The target was a bacterial BrnT family toxin.

Target sequence: MTQLGWDEAKNLRNALKHSVNFLAMKDFDWHSVLESTDDRNNYGETRYTAIGYLKDRLHVCIYTERKGLRRIISLRKANARERRLYEEKTQKTRGKQKNRIDE

Starting antibody Fv, with VH and VL each numbered sequentially: VH: QVQLQQPGAELVKPGASVKLSCKASGYTFTLHYMHWVKQRPGRGLEWIGRINPQYDSTKYNEKFKSKATLTVDKPSSTAYMQLSSLTSEDSAVYYCARLGFSGNSSFDYWGQGTTLTVSS VL: QAVVTQESALTTSPGETVTLTCRSSTGAVGPRNTANWVQEKPDHLFTGLIGGFNNRNPGVPARFSGSLIGDKAALTITGAQTEDEAIYFCALLGNNLAVFGGGTKLTVL

Predicted structure:
Amino acid sequence: MTQLGWDEAKNLRNALKHSVNFLAMKDFDWHSVLESTDDRNNYGETRYTAIGYLKDRLHVCIYTERKGLRRIISLRKANARERRLYEEKTQKTRGKQKNRIDE
Amino acid sequence: QVQLQQPGAELVKPGASVKLSCKASGYTFTLHYMHWVKQRPGRGLEWIGRINPQYDSTKYNEKFKSKATLTVDKPSSTAYMQLSSLTSEDSAVYYCARLGFSGNSSFDYWGQGTTLTVSS
Amino acid sequence: QAVVTQESALTTSPGETVTLTCRSSTGAVGPRNTANWVQEKPDHLFTGLIGGFNNRNPGVPARFSGSLIGDKAALTITGAQTEDEAIYFCALLGNNLAVFGGGTKLTVL
């Protein structure tokens, strides 16, 4: 089971910059997330960009994994481009989900 | 200085509902979860639930899911707990308690408690 | 549902070291089930002491420390003082839930 963690100095900086506390990620909707990977170089850990819902508002979360733990690096509301990207990538999936699950 | 202000007492009749308030000051209200706790003599503390004021997202102790409803008013930095269908078992002191900022959080600041008396 | 168990009462004397414990019915207490220690003094005066690993809240005296001892959380008061006479609650926070123990009445004679 993946647990959440973070550096508290990063959490404070994120809250000052974006007005969001990383604790909110305990309510993040991982089931409908649009996720991509970034920076697969061997110098650093793999970073993931996750676009998903906190309640009814899309957010962008950047995290890494360390020792079975998701370490949150940043969290903010999605901008208009990111919302459009999410909608574009999930449009056909929504139609498929509605009509194809009955098989 | 962080403060959580609660009314000292409420007197209500069985079967009614009551809305208990917790006015927060001295910090950024939306960055901290607010928890609610029940205390009866000889029964210790019972956790009722919590709300994230940023998103109005709630979690409840299963025992209290049909009894308590947690809300916030962001402009006034006030958390509320509504208790429904009151019985004598609901007579208790009710506290709001702030969760500290960090992920290894404490219940760092507490209100003084509201004594609820349910009396016929 | 988890049950959190604490000693019902302990007695100590000024200057002594006393340790209060907190155990979960569902397994070991650890970093992922963060322990929170809260002090209740007369007239419903609650003070958060310690959260997480060993994070004292601002203004909490250094004589209070938190630790893990085996599968339990522990609150140690090194050099207890008469004003430490109080009820001490443990709360375990995990899985978006919190569970309080029954509290330990500490008497300082």

All structures and binding outcomes described here were predicted by a computational model, not measured.

The first design combined VH L31S with VL L93V, and predicted affinity fell sharply. VH Leu31, in CDR-H1, had rested against target Ala15 and Val20 and made a backbone hydrogen bond to target Asn21, while VL Leu93, in CDR-L3, had no consistent contact. The variant could not be placed reliably on the toxin. Lost hydrophobic packing at VH position 31 was a plausible cause, but the effects of the two mutations could not be separated. The starting Fv remained the template.

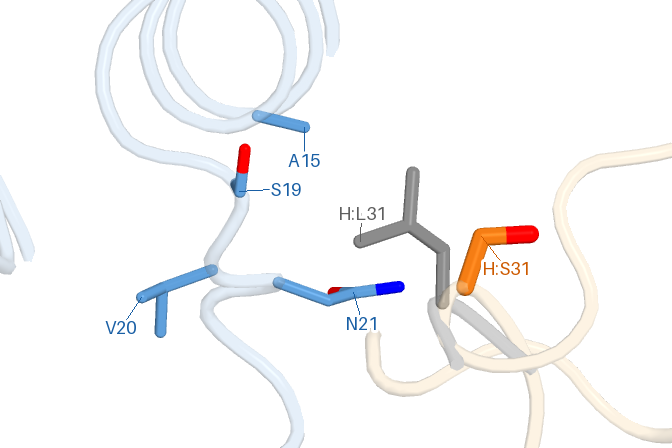
VH L31S overlaid on the template's pose, with the old side chain in gray, the new one in orange and target Ala15, Ser19, Val20 and Asn21 in blue. In every panel, a dashed line is a polar contact in that particular model; the text counts only contacts that most of the models share.

The VH F101V design ranked far lower than the template. In CDR-H3, Phe101 had lain against target Asn11, Leu12, Ala15 and Asn21, with its backbone hydrogen-bonded to that same Asn21. No dependable binding mode emerged with valine, which was probably too short to cover this largely helical patch as the aromatic ring had.

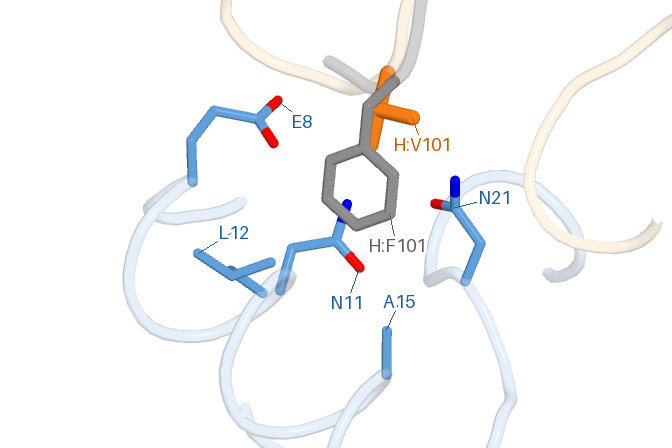
VH F101V overlaid on the template's pose, beside target Glu8, Asn11, Leu12, Ala15 and Asn21.

VH L31I was expected to hurt binding severely. Isoleucine matches leucine in size and hydrophobicity, yet the packing against target Ala15 and Val20 gave way to an uncertain complex. Because isoleucine branches closer to the backbone, the result suggested that this site was sensitive to side-chain shape.

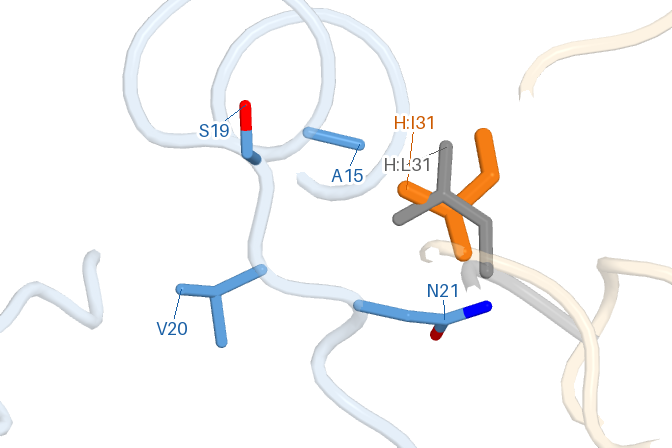
VH L31I with target Ala15, Ser19, Val20 and Asn21.

With VH Y33W, predicted affinity rose. The CDR-H1 tyrosine had packed against target Leu23 and hydrogen-bonded to its backbone. Tryptophan gave up that bond, kept the packing and also reached target Lys26. Aromatic contact with the target leucine therefore appeared to matter more than the hydroxyl, which may have been costly to bury. This design became the template.

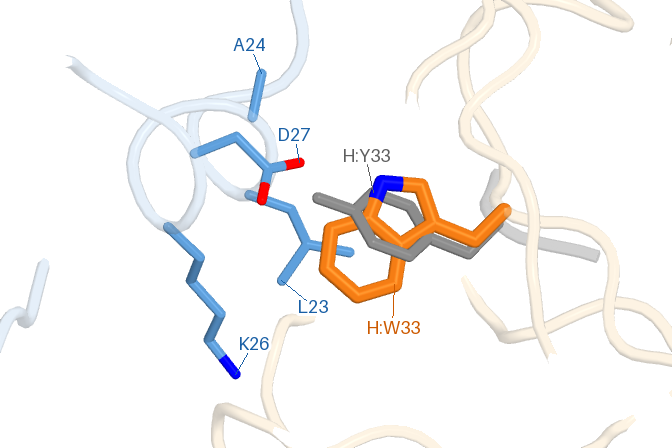
VH Y33W with target Leu23, Ala24, Lys26 and Asp27.

The design carrying VH R50K was expected to be a much weaker binder. Arg50, in CDR-H2, had formed a salt bridge with target Asp27. Lysine preserved the positive charge, but the antibody no longer had a well-defined position on the toxin. The pairing likely depended on the longer reach of arginine and the hydrogen-bonding geometry of its guanidinium group.

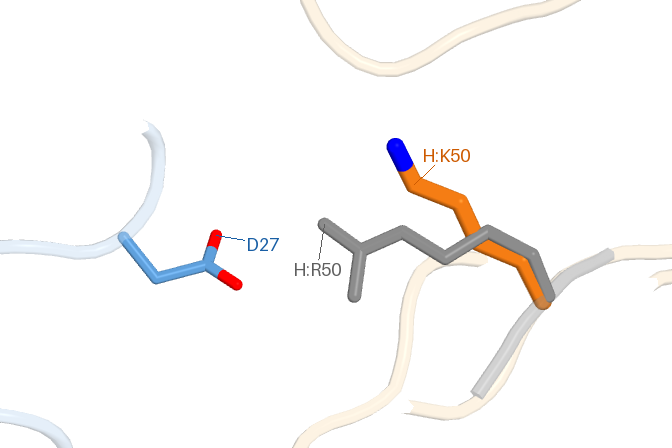
VH R50K superimposed on the template's pose, with target Asp27.

With VH S57F, predicted affinity also fell steeply. The small CDR-H2 serine had hydrogen-bonded to target Asp27, the partner of VH Arg50. Phenylalanine removed the hydroxyl and presumably crowded this polar cluster with a bulky nonpolar ring, although the modelled complex was too uncertain to show where the ring sat.

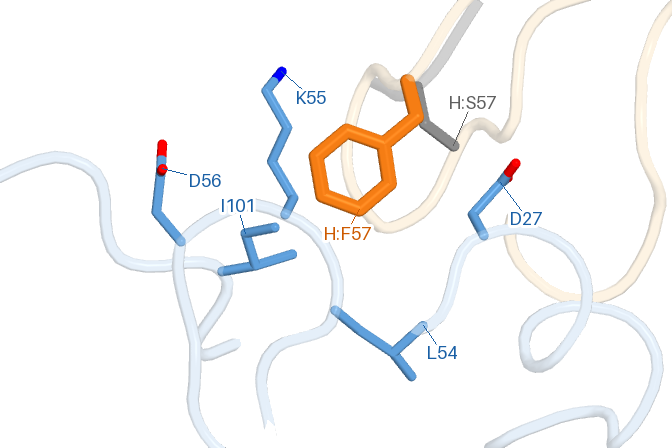
VH S57F superimposed on the template's pose, with target Asp27, Leu54, Lys55, Asp56 and Ile101.

VH Y55L gave a design that ranked far lower. Tyr55, in CDR-H2, had contacted target Ala24, Leu54 and His59 and hydrogen-bonded to the histidine. Leucine retained only the contact with target Leu54, and VH Leu31 also lost its packing against target Val20. The shorter, branched side chain seemed unable to span the patch as far as target His59.

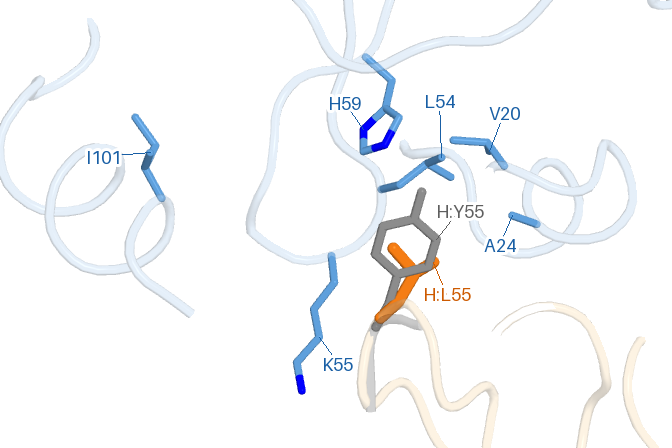
VH Y55L among target Val20, Ala24, Leu54, Lys55, His59 and Ile101.

The neighbouring mutation VH Q54L was expected to hurt binding greatly. Gln54 of CDR-H2 had only grazed target Ser19, yet the leucine variant yielded no trustworthy arrangement of the complex. So marginal a contact did not explain the size of the loss.

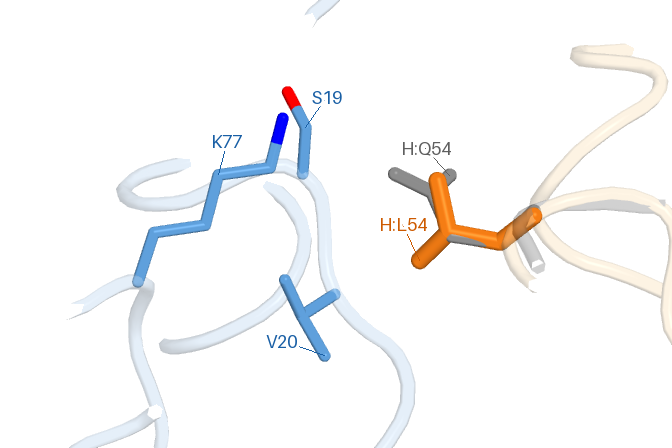
VH Q54L overlaid on the template's pose, near target Ser19, Val20 and Lys77.

The next design paired VH S106P with VL R32L and was expected to be a stronger binder. Neither serine nor proline at VH position 106, in CDR-H3, engaged the toxin consistently, and the new CDR-L1 leucine lay against target Gln3 as arginine had. Elsewhere, VH Leu31 lost contact with target Val20, and VH Gly103 lost its backbone hydrogen bond to target Glu8. The contacts thus did not account for the gain. Proline may have stiffened its loop, or removing the arginine's charge may have helped, but neither mutation could be credited alone. Both were carried into the new template.

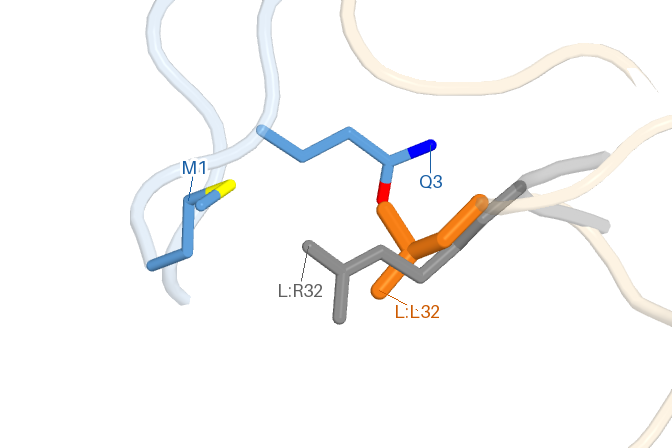
VL R32L with target Met1 and Gln3.

On this template, VH L31H caused a large fall in predicted affinity. The leucine had still touched target Ala15 and kept its backbone hydrogen bond to target Asn21, whereas histidine left the binding mode unresolved. A flat, more polar ring was probably a poor match for this small nonpolar surface, in keeping with the shape sensitivity inferred from isoleucine.

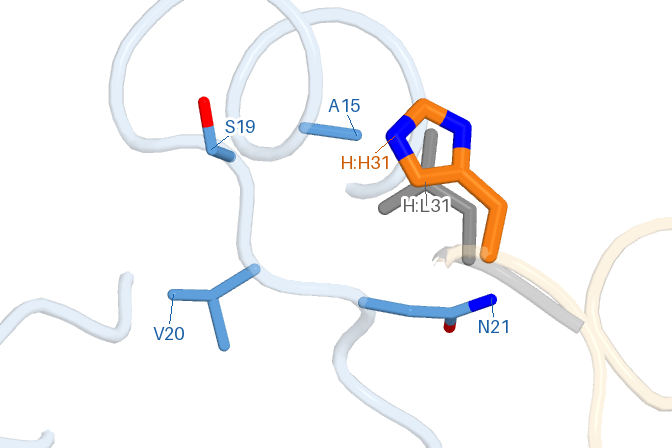
VH L31H overlaid on the template's pose, with target Ala15, Ser19, Val20 and Asn21.

VL L32H left predicted affinity essentially unchanged. Histidine hydrogen-bonded to target Gln3 where leucine had packed against it, and VH Leu31 regained contact with target Val20. Glutamine offers both a polar amide and a short aliphatic stretch, which may explain why either kind of partner served. The template kept leucine.

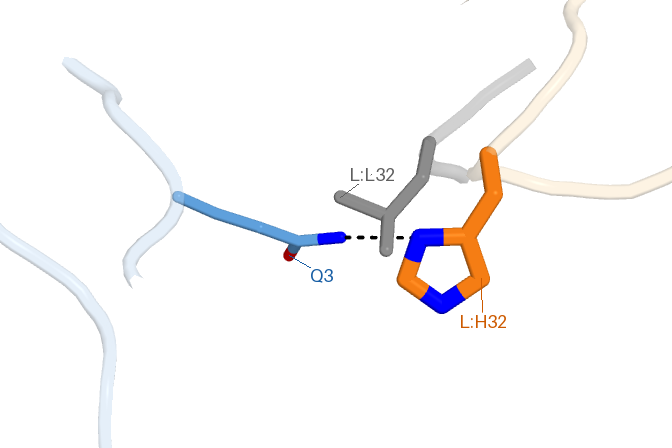
VL L32H beside target Gln3.

VH G103M was expected to help binding. Glycine at this CDR-H3 position had made only glancing contact with target Leu23. Methionine packed against target Trp6, and its backbone restored the hydrogen bond to target Glu8. The contact between VH Leu31 and target Val20 returned as well. A long, flexible hydrophobic side chain apparently made use of surface near the toxin's N-terminus that glycine had left uncovered. The design was adopted as the template.

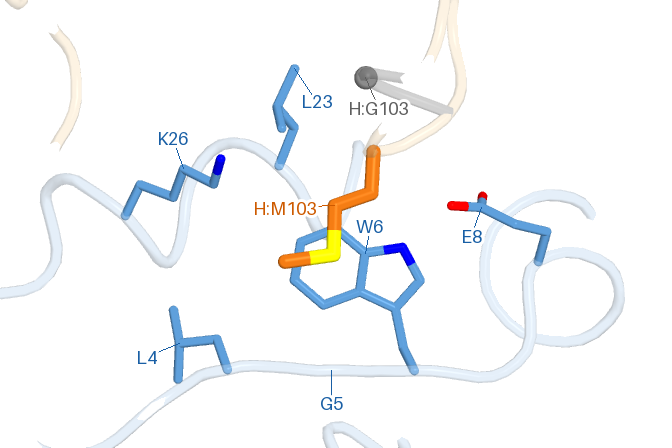
VH G103M with target Leu4, Gly5, Trp6, Glu8, Leu23 and Lys26.

VH R50K was then tried in this newer background, where it ranked lower. The salt bridge to target Asp27 disappeared, and lysine found no lasting partner on the toxin. VH Trp33 also lost its packing against target Leu23 and Lys26, and VH Gln54 lost a hydrogen bond that it made in this template to the backbone of target Ser19. These wider losses suggested that the arginine helped hold neighbouring residues against the target. Charge alone again seemed insufficient.

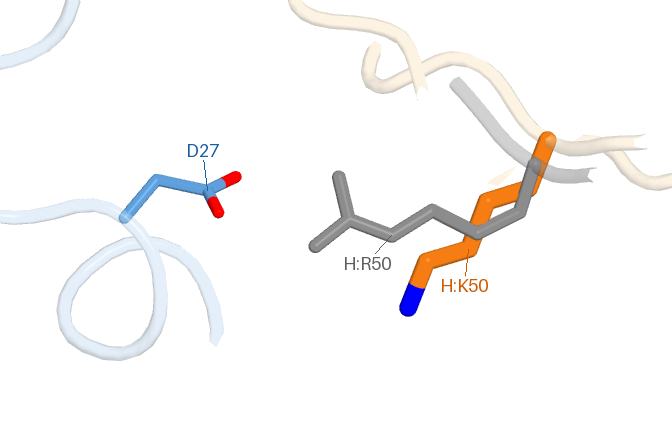
VH R50K beside target Asp27.

The VL N96G design ranked about level with the template. Asn96, in CDR-L3, had packed against target Lys26 and hydrogen-bonded to its backbone and to target Asp27, and glycine maintained none of these interactions. They may have contributed little on balance, since polar groups must give up bonds to water to make such contacts. Asparagine was retained.

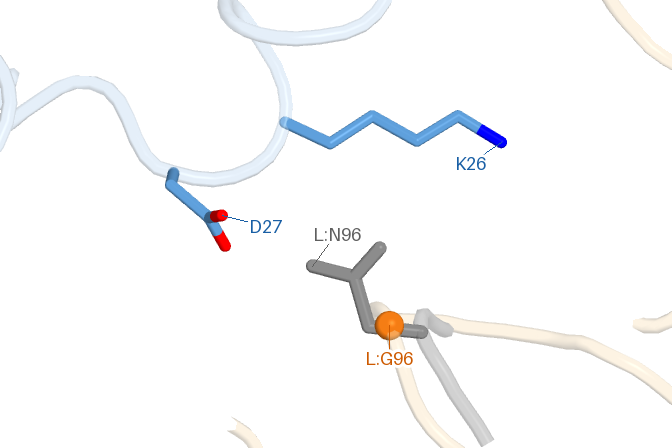
VL N96G with target Lys26 and Asp27.

When VH R50S was introduced, predicted affinity fell. Serine, short and uncharged, could not replace the salt bridge to target Asp27 and made no persistent contact of its own. VH Trp33 no longer packed against target Lys26, and the hydrogen bonds from VH Gln54 and VL Asn96 to the backbones of target Ser19 and Lys26, respectively, were lost. As with lysine, the disturbance spread beyond the mutated site, supporting an anchoring role for arginine.

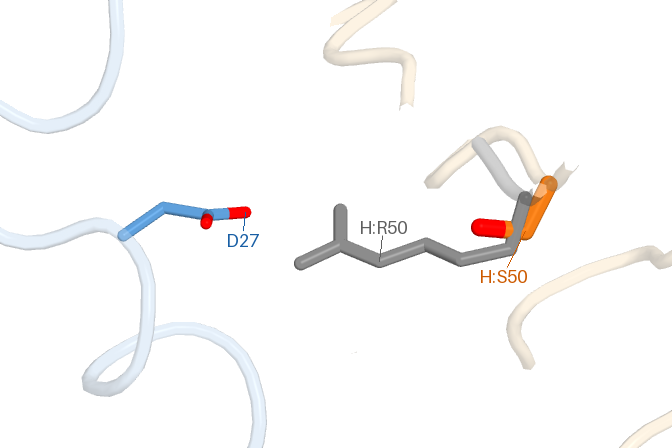
VH R50S beside target Asp27.

VH Y55M was expected to make little difference to binding. Methionine kept the tyrosine's packing against target Leu54 and His59 and touched target Val20 in place of Ala24. The hydrogen bond to target His59 was lost, as was the one from VH Gln54 to the backbone of target Ser19. Set against the leucine result, this implied that reaching across the patch mattered more than having a ring or a hydroxyl. Tyrosine stayed in the template.

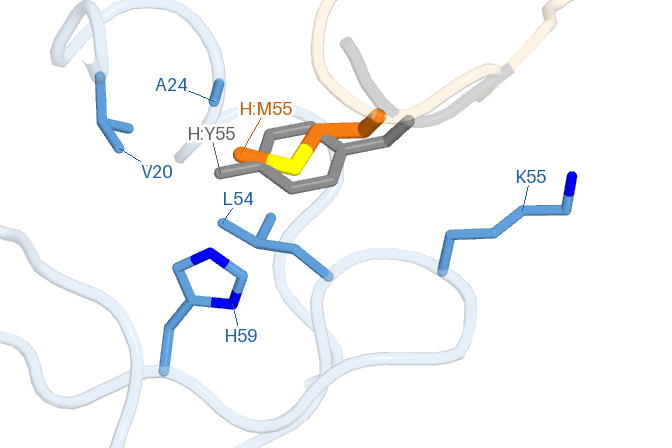
VH Y55M among target Val20, Ala24, Leu54, Lys55 and His59.

The VH F101S design was expected to be a far weaker binder. In the template, the CDR-H3 phenylalanine still covered target Asn11, Leu12, Ala15 and Asn21 and made its backbone hydrogen bond to the last of these. With serine, the antibody's placement on the toxin became uncertain. Since a small polar residue fared poorly here, as nonpolar valine had, the patch probably needed the broad surface of the ring. The template was unchanged.

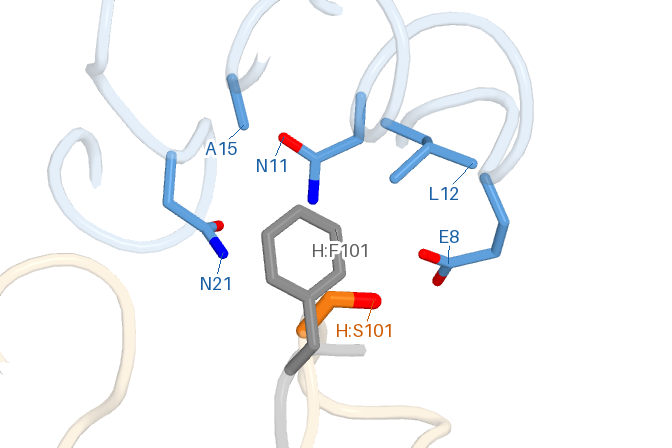
VH F101S with target Glu8, Asn11, Leu12, Ala15 and Asn21.

With VH W33F, the design ranked higher than the template. Phenylalanine stayed against target Leu23 but gave up the tryptophan's contact with target Lys26, so that contact was evidently dispensable. No new interaction explained the gain. A compact ring with no polar group may simply have suited the target leucine better than either tyrosine or tryptophan. The mutation was kept.

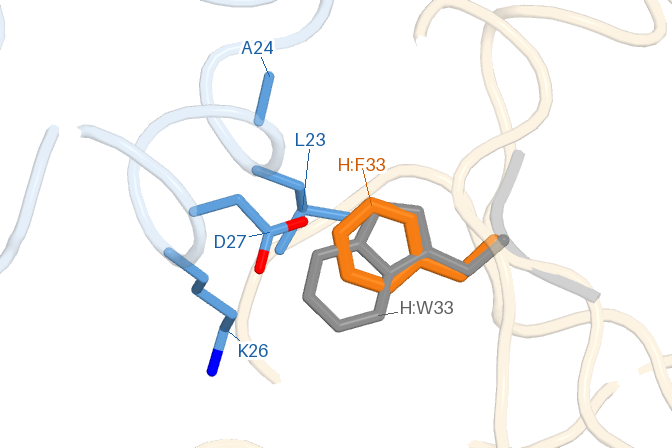
VH W33F with target Leu23, Ala24, Lys26 and Asp27.

This design was the best overall. It differed from the starting Fv by VH Y33F, G103M and S106P and by VL R32L, had a confidently modelled interface, and was expected to be a much stronger binder than the starting antibody.

Final sequence: VH: QVQLQQPGAELVKPGASVKLSCKASGYTFTLHFMHWVKQRPGRGLEWIGRINPQYDSTKYNEKFKSKATLTVDKPSSTAYMQLSSLTSEDSAVYYCARLGFSMNSPFDYWGQGTTLTVSS VL: QAVVTQESALTTSPGETVTLTCRSSTGAVGPLNTANWVQEKPDHLFTGLIGGFNNRNPGVPARFSGSLIGDKAALTITGAQTEDEAIYFCALLGNNLAVFGGGTKLTVL

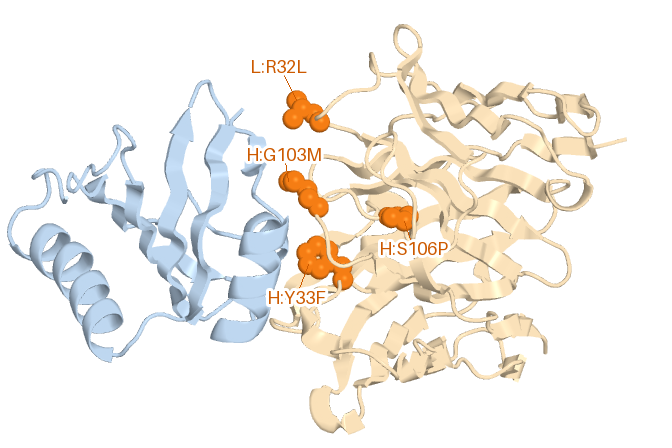
The whole final complex, with the target in pale blue, the binder in pale orange and the side chains that differ from the start as orange spheres.

Taken together, the predictions favored an interface carried mainly by the VH loops. Its least tolerant positions included VH Leu31, against target Ala15 and Val20, and VH Phe101, across target Asn11, Leu12 and Ala15, each with a backbone hydrogen bond to target Asn21. Target Asp27 called for arginine at VH position 50, supported by the small, hydrogen-bonding VH Ser57. Around these, the predictions favored a nonpolar aromatic ring at VH position 33 against target Leu23, and methionine at VH position 103, which in the final complex lay along target Leu4, Gly5 and Trp6. VH position 55 appeared to need a side chain able to reach both target Leu54 and His59, such as tyrosine or methionine.

The VL contacts were more permissive, accepting leucine or histidine at position 32 and asparagine or glycine at position 96, while VH Pro106 was supported only as part of a pair with VL R32L. The predictions disfavored shrinking VH Phe101, altering the shape or polarity of VH Leu31, replacing VH Arg50 even with lysine, placing a bulky ring at VH position 57, and putting leucine at VH position 54 or 55.